Shaping a minibinder against a DUF3168 domain-containing protein

The target is a DUF3168 domain-containing protein, or possibly one domain of it: MWVTAEPLLYYKVINNLVQNPITDRLVGGRVFDCVQKDVAYPYIVVGESNVTESERSPGMRETIGITFHVYSQYENGAEARELLKYLNYACRQHLEFRDYEIDWIKKDNSQVFTDIDQFTKHGVLRLLYRVRHKTLQEGV

The starting design is an 89-residue minibinder: MKLELKNAFHIERKGKKVLLLILSDEENNVYFVLSSLDKKGEVEADILKAHEDPEEETPQEVKLTEEERKKVLEFIQKNIDEIKKKLKQ

Folding the sequences together gives this model.
């Protein structure tokens, strides 16, 4: 029976993001895991994740998608685009786990658009993490 | 050292309005500058230098020398009009 890597990956990514010095310069530690109210711009929300299991020999693999949101009130999309660029880098760094290995990471989608309020620029980045469960000695 | 202004943003830090300036040089270095442009006060700048390897390595913080710091501050002062233009985009 396999335990998904999603909880460990999700919070490791958040922790790495908070500790990243370039990200800190851009958002001043404003990295959240839920929708925010009355928070200074710009800021990042690490959104929902999903898990897709793929049973392949040898061992179990899963694909974990994580969606990241950036919010900016700059007059155009330049700030949001800069945030997405460096977010993409910061969310790929040093993801080492005892029971899991990352085979690859890729960008699934990114975009910048203006929110319903007509002033907030909303950037979205979705990353896919292909995770292999390290082979346990069989017959445990 | 030849600097280029990539972006300039107004941001808020600790209830104060400051500028975030993003500069680059010809050696794949990027400078993230937090600055207060107070016309009457001394501008304080906090500068982070990072190297962006074009071969897709993650940007890494590198040491900023005092000579480089002086050149960044000089660039900002000489290019105020360009910075104001970027702040309006």
């Amino acid at each position: 029976m396999w335990v998904t890597a999603e909880p460990l990956l999700y919070y490791k990514v958040i922790n790495n993001l908070v500790q990243n010095p370039i990200t800190d310069r851009l958002v001043g530690g404003r990295v959240f895991d839920c929708v925010q109210k009355d928070v200074a711009y710009p800021y990042i929300v690490v959104g929902e994740s999903n898990v897709t299991e793929s049973e392949r020999s040898p061992g179990m693999r899963e694909t974990i998608g994580i969606t990241f949101h950036v919010y900016s009130q700059y007059e155009n999309g330049a700030e949001a685009r800069e945030l997405l660029k460096y977010l993409n880098y910061a969310c790929r760094q040093h993801l080492e786990f005892r029971d899991y290995e990352i085979d690859w990471i890729k960008k699934d989608n990114s975009q910048v658009f203006t929110d319903i309020d007509q002033f907030t620029k909303h950037g979205v980045l979705r990353l896919l993490y292909r995770v292999r469960h390290k082979t346990l000695q069989e017959g445990v | 050292m030849k600097l280029e202004l990539k972006n300039a943003f107004h941001i808020e830090r600790k209830g104060k309005k400051v500028l975030l300036l993003i500069l680059s040089d010809e050696e794949n270095n990027v400078y993230f500058v937090l600055s207060s442009l107070d016309k009457k006060g001394e501008v304080e700048a906090d500068i982070l230098k990072a190297h962006e390897d074009p071969e897709e390595e993650t940007p890494q913080e590198v040491k900023l020398t005092e000579e480089e710091r002086k050149k960044v501050l000089e660039f900002i002062q000489k290019n105020i009009d360009e910075i104001k233009k970027k702040l309006k985009q």

The site lies mostly on target helices and nearby loops. On one side, a helix presents Pro21, Ile22, Arg25 and Leu26. On the other are Tyr74 and a helical stretch carrying Ala78, Glu79, Glu82, Lys85, Tyr86 and Tyr89. The binder covers this mix of greasy and charged groups mainly with side chains from its five strands.

All the structures and binding effects here are predictions from modelled interfaces, and none is a measurement. Each design is built from, and compared with, the current lead, which at first is the starting design.

Design 1. Predicted affinity following Phe9Thr, Glu52Ala and Pro59Gly turns out far lower. In the starting binder, Phe9 rests against the target's Tyr74, Ala78, Glu79 and Glu82. Binder Glu52 makes a salt bridge with target Lys85 and a hydrogen bond with Tyr86, while binder Pro59 lies on Tyr86 and Tyr89. The variant has no reliable bound position. All three replacements are smaller, so lost surface is a plausible cause, though their effects cannot be separated.

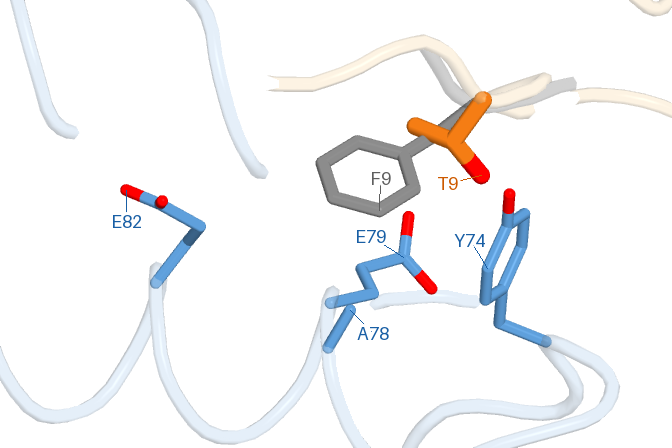
Phe9Thr laid onto the earlier pose, with the old side chain in gray, the new one in orange, and target Tyr74, Ala78, Glu79 and Glu82 in blue. Only one of the repeated predictions is pictured each time, with dashes for its possible hydrogen bonds; the text goes by what most predictions agree on, which may be fewer bonds.

Design 2. Against the current lead, Asp46Arg, Leu48Lys and Lys86Arg are predicted to make a much poorer binder. The binder's Asp46 normally pairs with target Arg25, its Leu48 touches Pro21 and Arg25, and its Lys86 has a backbone hydrogen bond with target Tyr74. No dependable complex emerges after the changes. Trading a salt bridge for two positive charges beside an arginine probably causes repulsion.

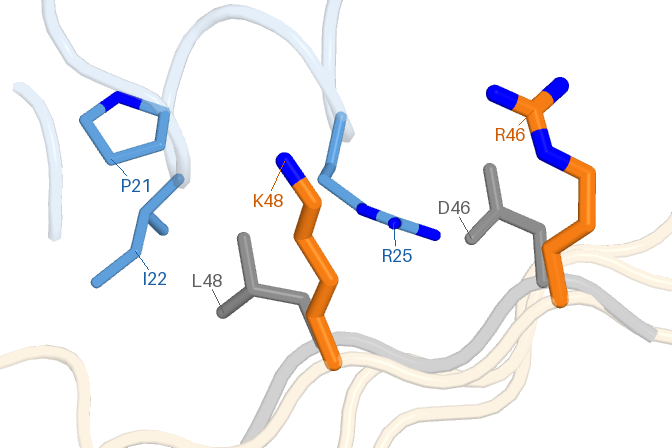
Leu48Lys and Asp46Arg laid onto the earlier pose, near target Pro21, Ile22 and Arg25.

Design 3. Ala8Leu, Glu52Val and Pro59Arg together are predicted to weaken binding sharply. The binder's Ala8 meets target Tyr74 through a backbone hydrogen bond. Valine at 52 cannot reproduce glutamate's polar links to target Lys85 and Tyr86, and arginine at 59 puts a long, charged chain where a compact ring lay against two tyrosines. Either could matter, but the placement is too uncertain to read new contacts.

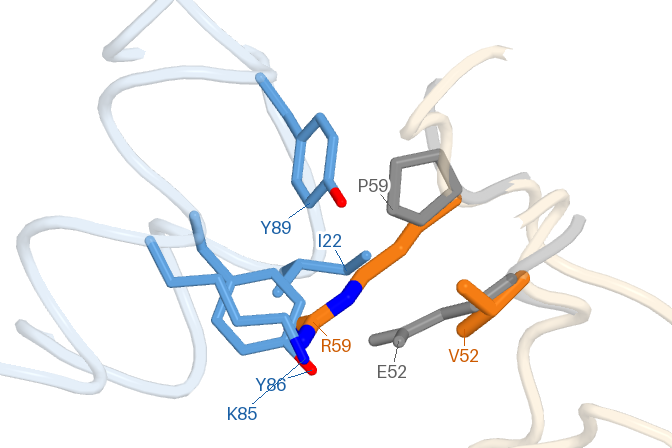
Pro59Arg and Glu52Val laid onto the earlier pose, with target Ile22, Lys85, Tyr86 and Tyr89.

Design 4. When Phe9Asn, Asp46Thr and Glu52Tyr are introduced, the modelled complex is far weaker. The binder gives up its ring beside target Tyr74 and the acids that pair with target Arg25 and Lys85, and it finds no convincing way to dock. Losing packing and charge pairing together may explain this. The starting design remains the lead.

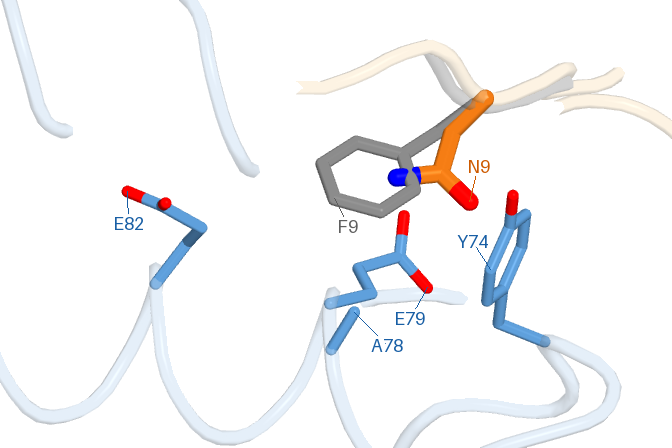
Phe9Asn laid onto the earlier pose, facing target Tyr74, Ala78, Glu79 and Glu82.

Design 5. Predicted affinity following Leu34Asp turns out higher. On the binder's third strand, leucine only grazes target Arg25, whereas aspartate sits against it and forms a salt bridge. The arginine now has two acidic partners, binder Asp34 and Asp46, which likely explains the gain. Elsewhere, binder Ala50 reaches target Ile22, while binder Arg13 leaves Gly28 and binder Lys86 loses its bond to Tyr74. This design becomes the current lead.

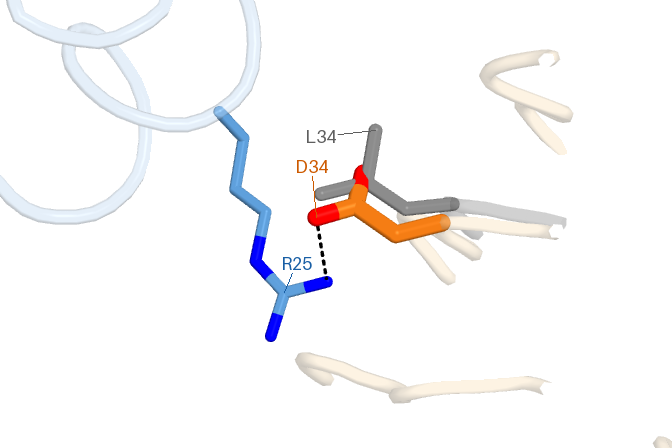
Leu34Asp beside target Arg25.

Design 6. Against the current lead, Asn7Gly and Arg13Met are predicted to make a poorer binder. Both sit on the binder's first strand. Asn7 hydrogen-bonds to target Glu82, and glycine keeps no lasting contact. Binder Arg13 bonds to the backbone of target Asp24 and Arg25, while methionine simply leans on Gly28. The missing hydrogen bonds may contribute, as may glycine's tendency to loosen a strand.

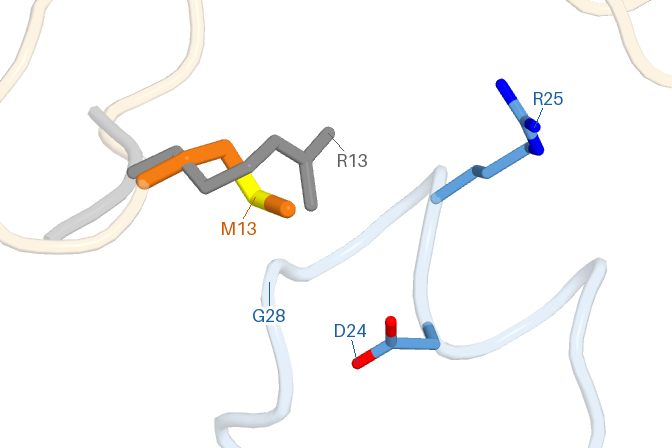
Arg13Met near target Asp24, Arg25 and Gly28.

Design 7. Leu20Tyr is predicted to weaken binding severely. Leu20, on the binder's second strand, makes a hydrophobic contact with target Leu26. With tyrosine there, the binder has no trustworthy bound arrangement. Since this is the only change, the position clearly matters to the prediction. The space probably suits leucine's shape and cannot take a longer, rigid ring with a polar tip.

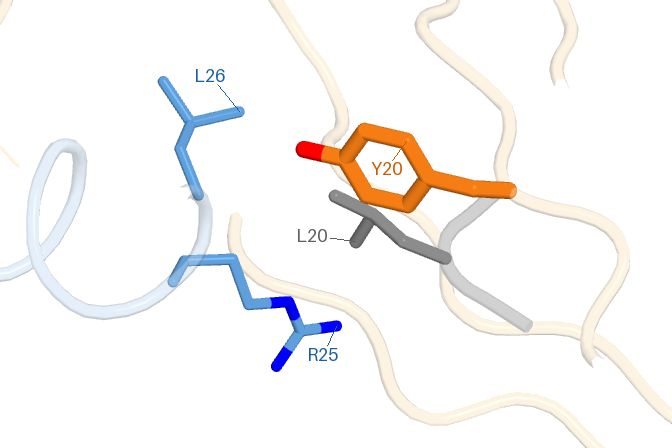
Leu20Tyr beside target Arg25 and Leu26.

Design 8. When Ile11Thr, Asp46Asn and Glu52Ala are introduced, the modelled complex is weaker. Threonine at binder position 11 gains a hydrogen bond to target Arg30 but gives up isoleucine's packing on Leu26 and Pro42. Asparagine at 46 keeps the backbone bond with target Arg25 without the salt bridge, and alanine at 52 lets go of Lys85 and Tyr86. The new hydrogen bond apparently cannot repay these losses.

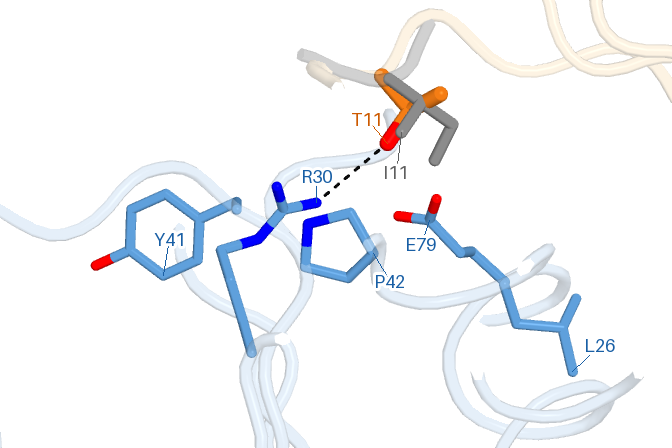
Ile11Thr among target Leu26, Arg30, Tyr41, Pro42 and Glu79.

Design 9. Predicted affinity following Phe9Trp, Asp34Asn and Ala50Lys turns out far lower. The binder docks differently, with Trp9 against target Ile22, Lys85, Tyr86 and Tyr89, away from phenylalanine's patch by Tyr74. Binder Asn34 still touches target Arg25 but has no charge to pair with it. Binder Lys50 trades alanine's contact with Ile22 for Pro21 and the backbone of Gln19. The larger side chains may not fit the original arrangement.

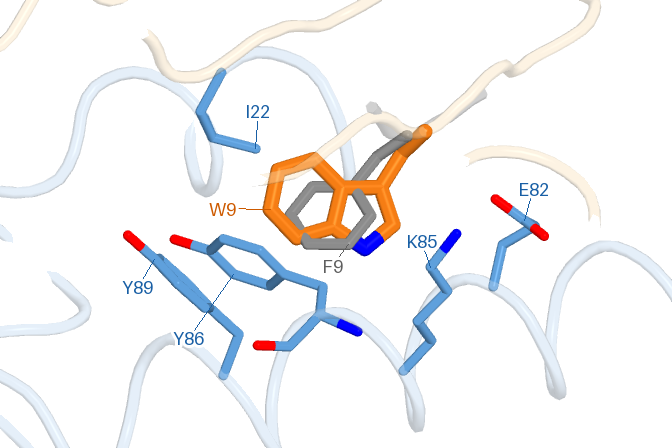
Phe9Trp, with the old binder laid onto the new pose, near target Ile22, Glu82, Lys85, Tyr86 and Tyr89.

Design 10. Against the current lead, Phe32Asp is predicted to make a much poorer binder. Phe32, on the binder's third strand, touches target Ile22, Arg25 and Tyr86, spanning both sides of the site. Aspartate leaves no credible docking position. An acid near Arg25 helps at position 34, but here it probably strips out hydrophobic packing and puts a charge where water cannot easily reach.

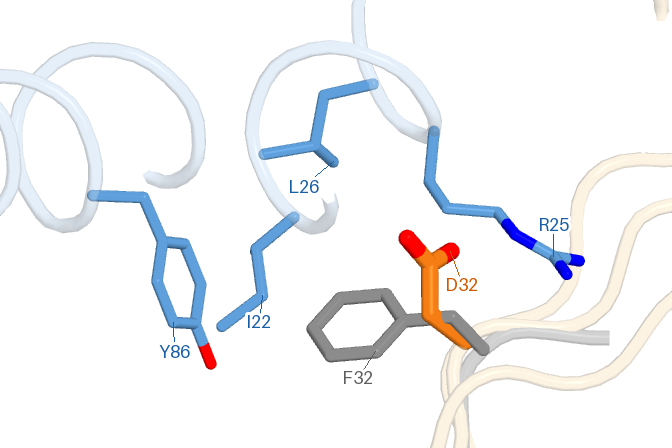
Phe32Asp laid onto the earlier pose, among target Ile22, Arg25, Leu26 and Tyr86.

Design 11. Asn7Ala, Phe32Met and Thr58Ser together are predicted to weaken binding. Methionine keeps all of binder Phe32's partners, and serine at 58 stays on target Gln93 and adds a hydrogen bond to it. The clear loss is the bond from binder Asn7 to target Glu82, also missing in design 6. That makes it a suspect, although methionine could also fill its space less well than a ring.

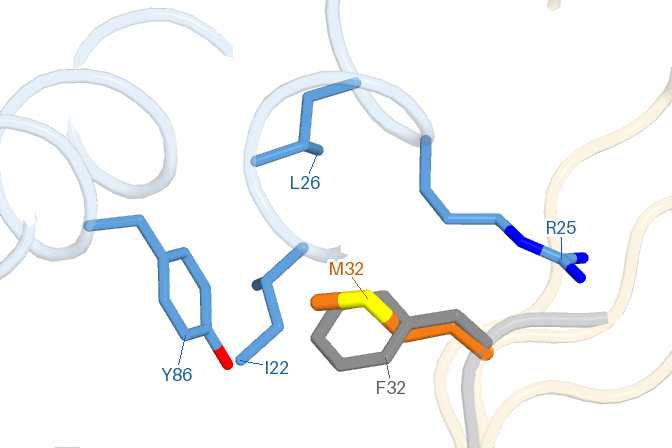
Phe32Met among target Ile22, Arg25, Leu26 and Tyr86.

Design 12. When Glu12Pro and Ser35Ala are introduced, the modelled complex is tighter. Proline at binder position 12 keeps the backbone hydrogen bond to target Arg30 and adds packing on Ala40. Its ring may also steady the local backbone. Position 35 has no persistent target contact either way, though it could act through the fold. Binder Arg13 shifts from target Arg25 to a salt bridge with Asp24, so the credit is hard to assign. Both changes join the current lead.

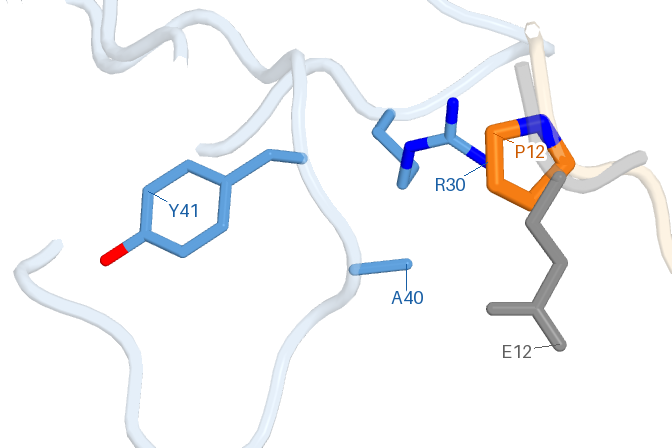
Glu12Pro beside target Arg30, Ala40 and Tyr41.

Design 13. Predicted affinity following Tyr31Trp turns out about the same. Neither ring holds a contact with the target, consistent with position 31 facing the opposite side of the binder's strand from Phe32. Two contacts elsewhere fade, including the backbone bond from binder Pro59 to target Gln93, with little apparent cost. The lead keeps its tyrosine.

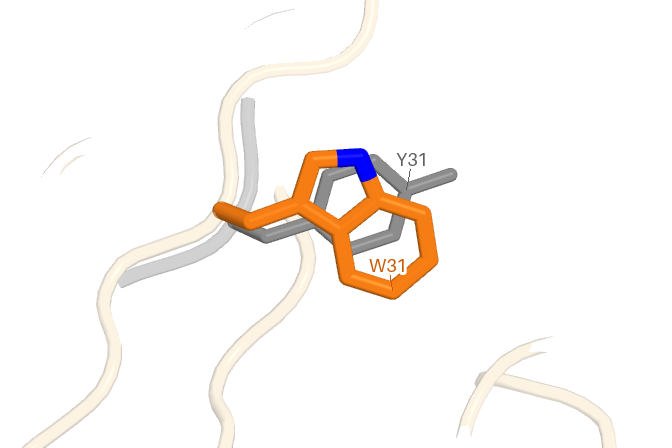
Tyr31Trp, with no target residue close enough to draw.

Design 14. Against the current lead, Leu20Met and Asp46Trp are predicted to make a much poorer binder. Methionine still touches target Leu26 but loses leucine's contact with Arg25. Tryptophan preserves the backbone bond with that arginine but cannot form a salt bridge. The binder's own Arg13 also comes close to target Arg25, so the loss may reflect both poorer packing and a less favorable balance of charge.

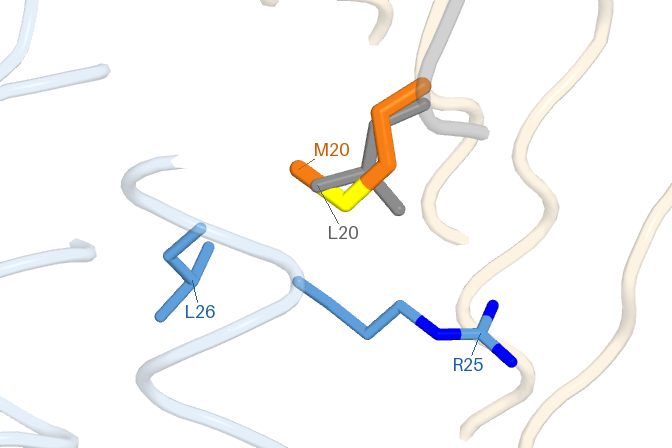
Leu20Met beside target Arg25 and Leu26.

Design 15. Pro12Ile, Ala50Leu and Pro59Gln together are predicted to weaken binding greatly. Binder Ile12 keeps the bond to target Arg30 but loses Ala40. Binder Leu50 makes fuller contact with target Ile22, while binder Gln59 retains Tyr89 and Gln93 but leaves Ile22 and Tyr86. Binder Phe32 also loses its backbone bond with Arg25. Added bulk may disturb the fit, but these modest shifts do not fully explain so large a drop.

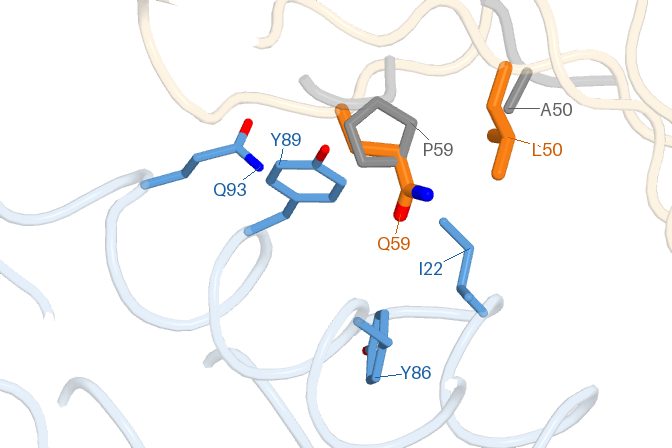
Pro59Gln and Ala50Leu near target Ile22, Tyr86, Tyr89 and Gln93.

Design 16. When Phe9Asn, Leu48Asp and Gln60His are introduced, the modelled complex is far weaker. The binder moves to another surface, where its Asn9 has no stable partner. Binder Asp48 exchanges leucine's place on target Pro21 and Arg25 for Trp104 and salt bridges with Arg61 and Arg130. Binder position 60, formerly brushing Gln93, now brushes Trp104 and Ile105. Removing two hydrophobic side chains probably undermines the original fit, and the new salt bridges do not compensate.

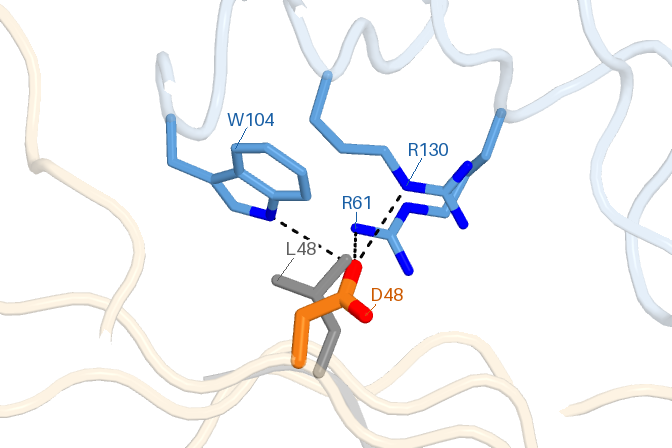
Leu48Asp, with the old binder laid onto the new pose, near target Arg61, Trp104 and Arg130.

Design 17. Predicted affinity following Arg13Lys, Ser24His and Pro59Ala turns out higher. Binder Lys13 keeps only the contact with target Gly28, giving up arginine's links to Asp24. Binder His24 lightly touches target Lys85 and Tyr86, where serine had no regular contact. Binder Ala59 leaves Ile22 and Tyr86 but holds Tyr89 and Gln93. Meanwhile, the binder's Glu52 and Glu57 gain packing on target Tyr89, and its Ala50 settles on Ile22. A subtle reseating may explain the gain, though no single change can claim it. All three are kept.

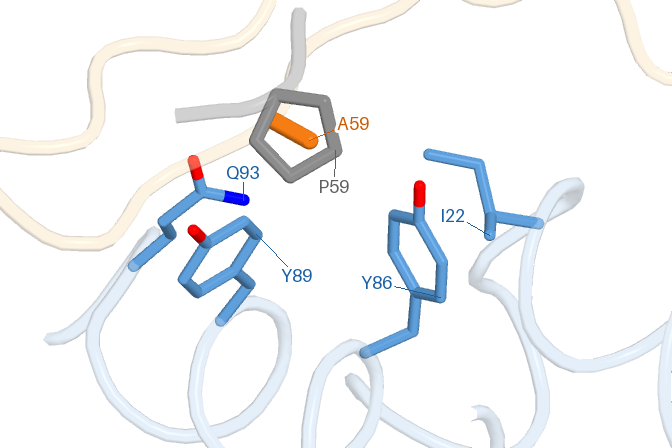
Pro59Ala near target Ile22, Tyr86, Tyr89 and Gln93.

Design 17 is the best overall, with a confidently modelled interface and much stronger predicted binding than the starting design. It carries Glu12Pro, Arg13Lys, Ser24His, Leu34Asp, Ser35Ala and Pro59Ala.

Its sequence is: MKLELKNAFHIPKKGKKVLLLILHDEENNVYFVDASLDKKGEVEADILKAHEDPEEETAQEVKLTEEERKKVLEFIQKNIDEIKKKLKQ

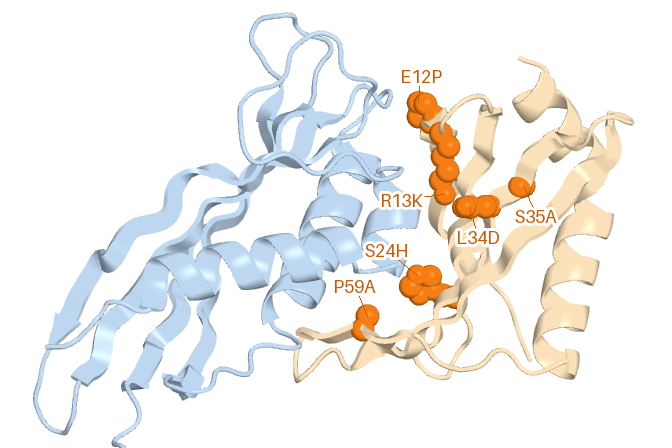
The final complex, with the target in pale blue, the binder in pale orange, and side chains that differ from the start as orange spheres.

The predictions favor a binder with a close-fitting hydrophobic center. Binder Phe32 spans target Ile22 and Tyr86, and binder Leu20 meets Leu26. Single changes show that an acid at 32 or a tyrosine at 20 is very costly. Evidence from combined changes also supports Phe9 by target Tyr74, Ile11 by Pro42 and Leu48 by Pro21.

Around that center, the predictions favor acids facing the target's basic residues. Binder Asp34 and Asp46 pair with Arg25, with Asp34 the one gain traced to a single change. Binder Glu52 pairs with Lys85, and Glu57 with Arg92 in the final model. Less firmly, they favor asparagine at binder position 7 beside target Glu82, proline at 12 against Ala40, and alanine at 50 and 59 against Ile22 and Tyr89 respectively. They argue against neutralizing the paired acids, adding positive charge at 46 and 48, swapping the hydrophobic anchors for polar residues, or crowding positions 9, 20 and 50 with larger side chains.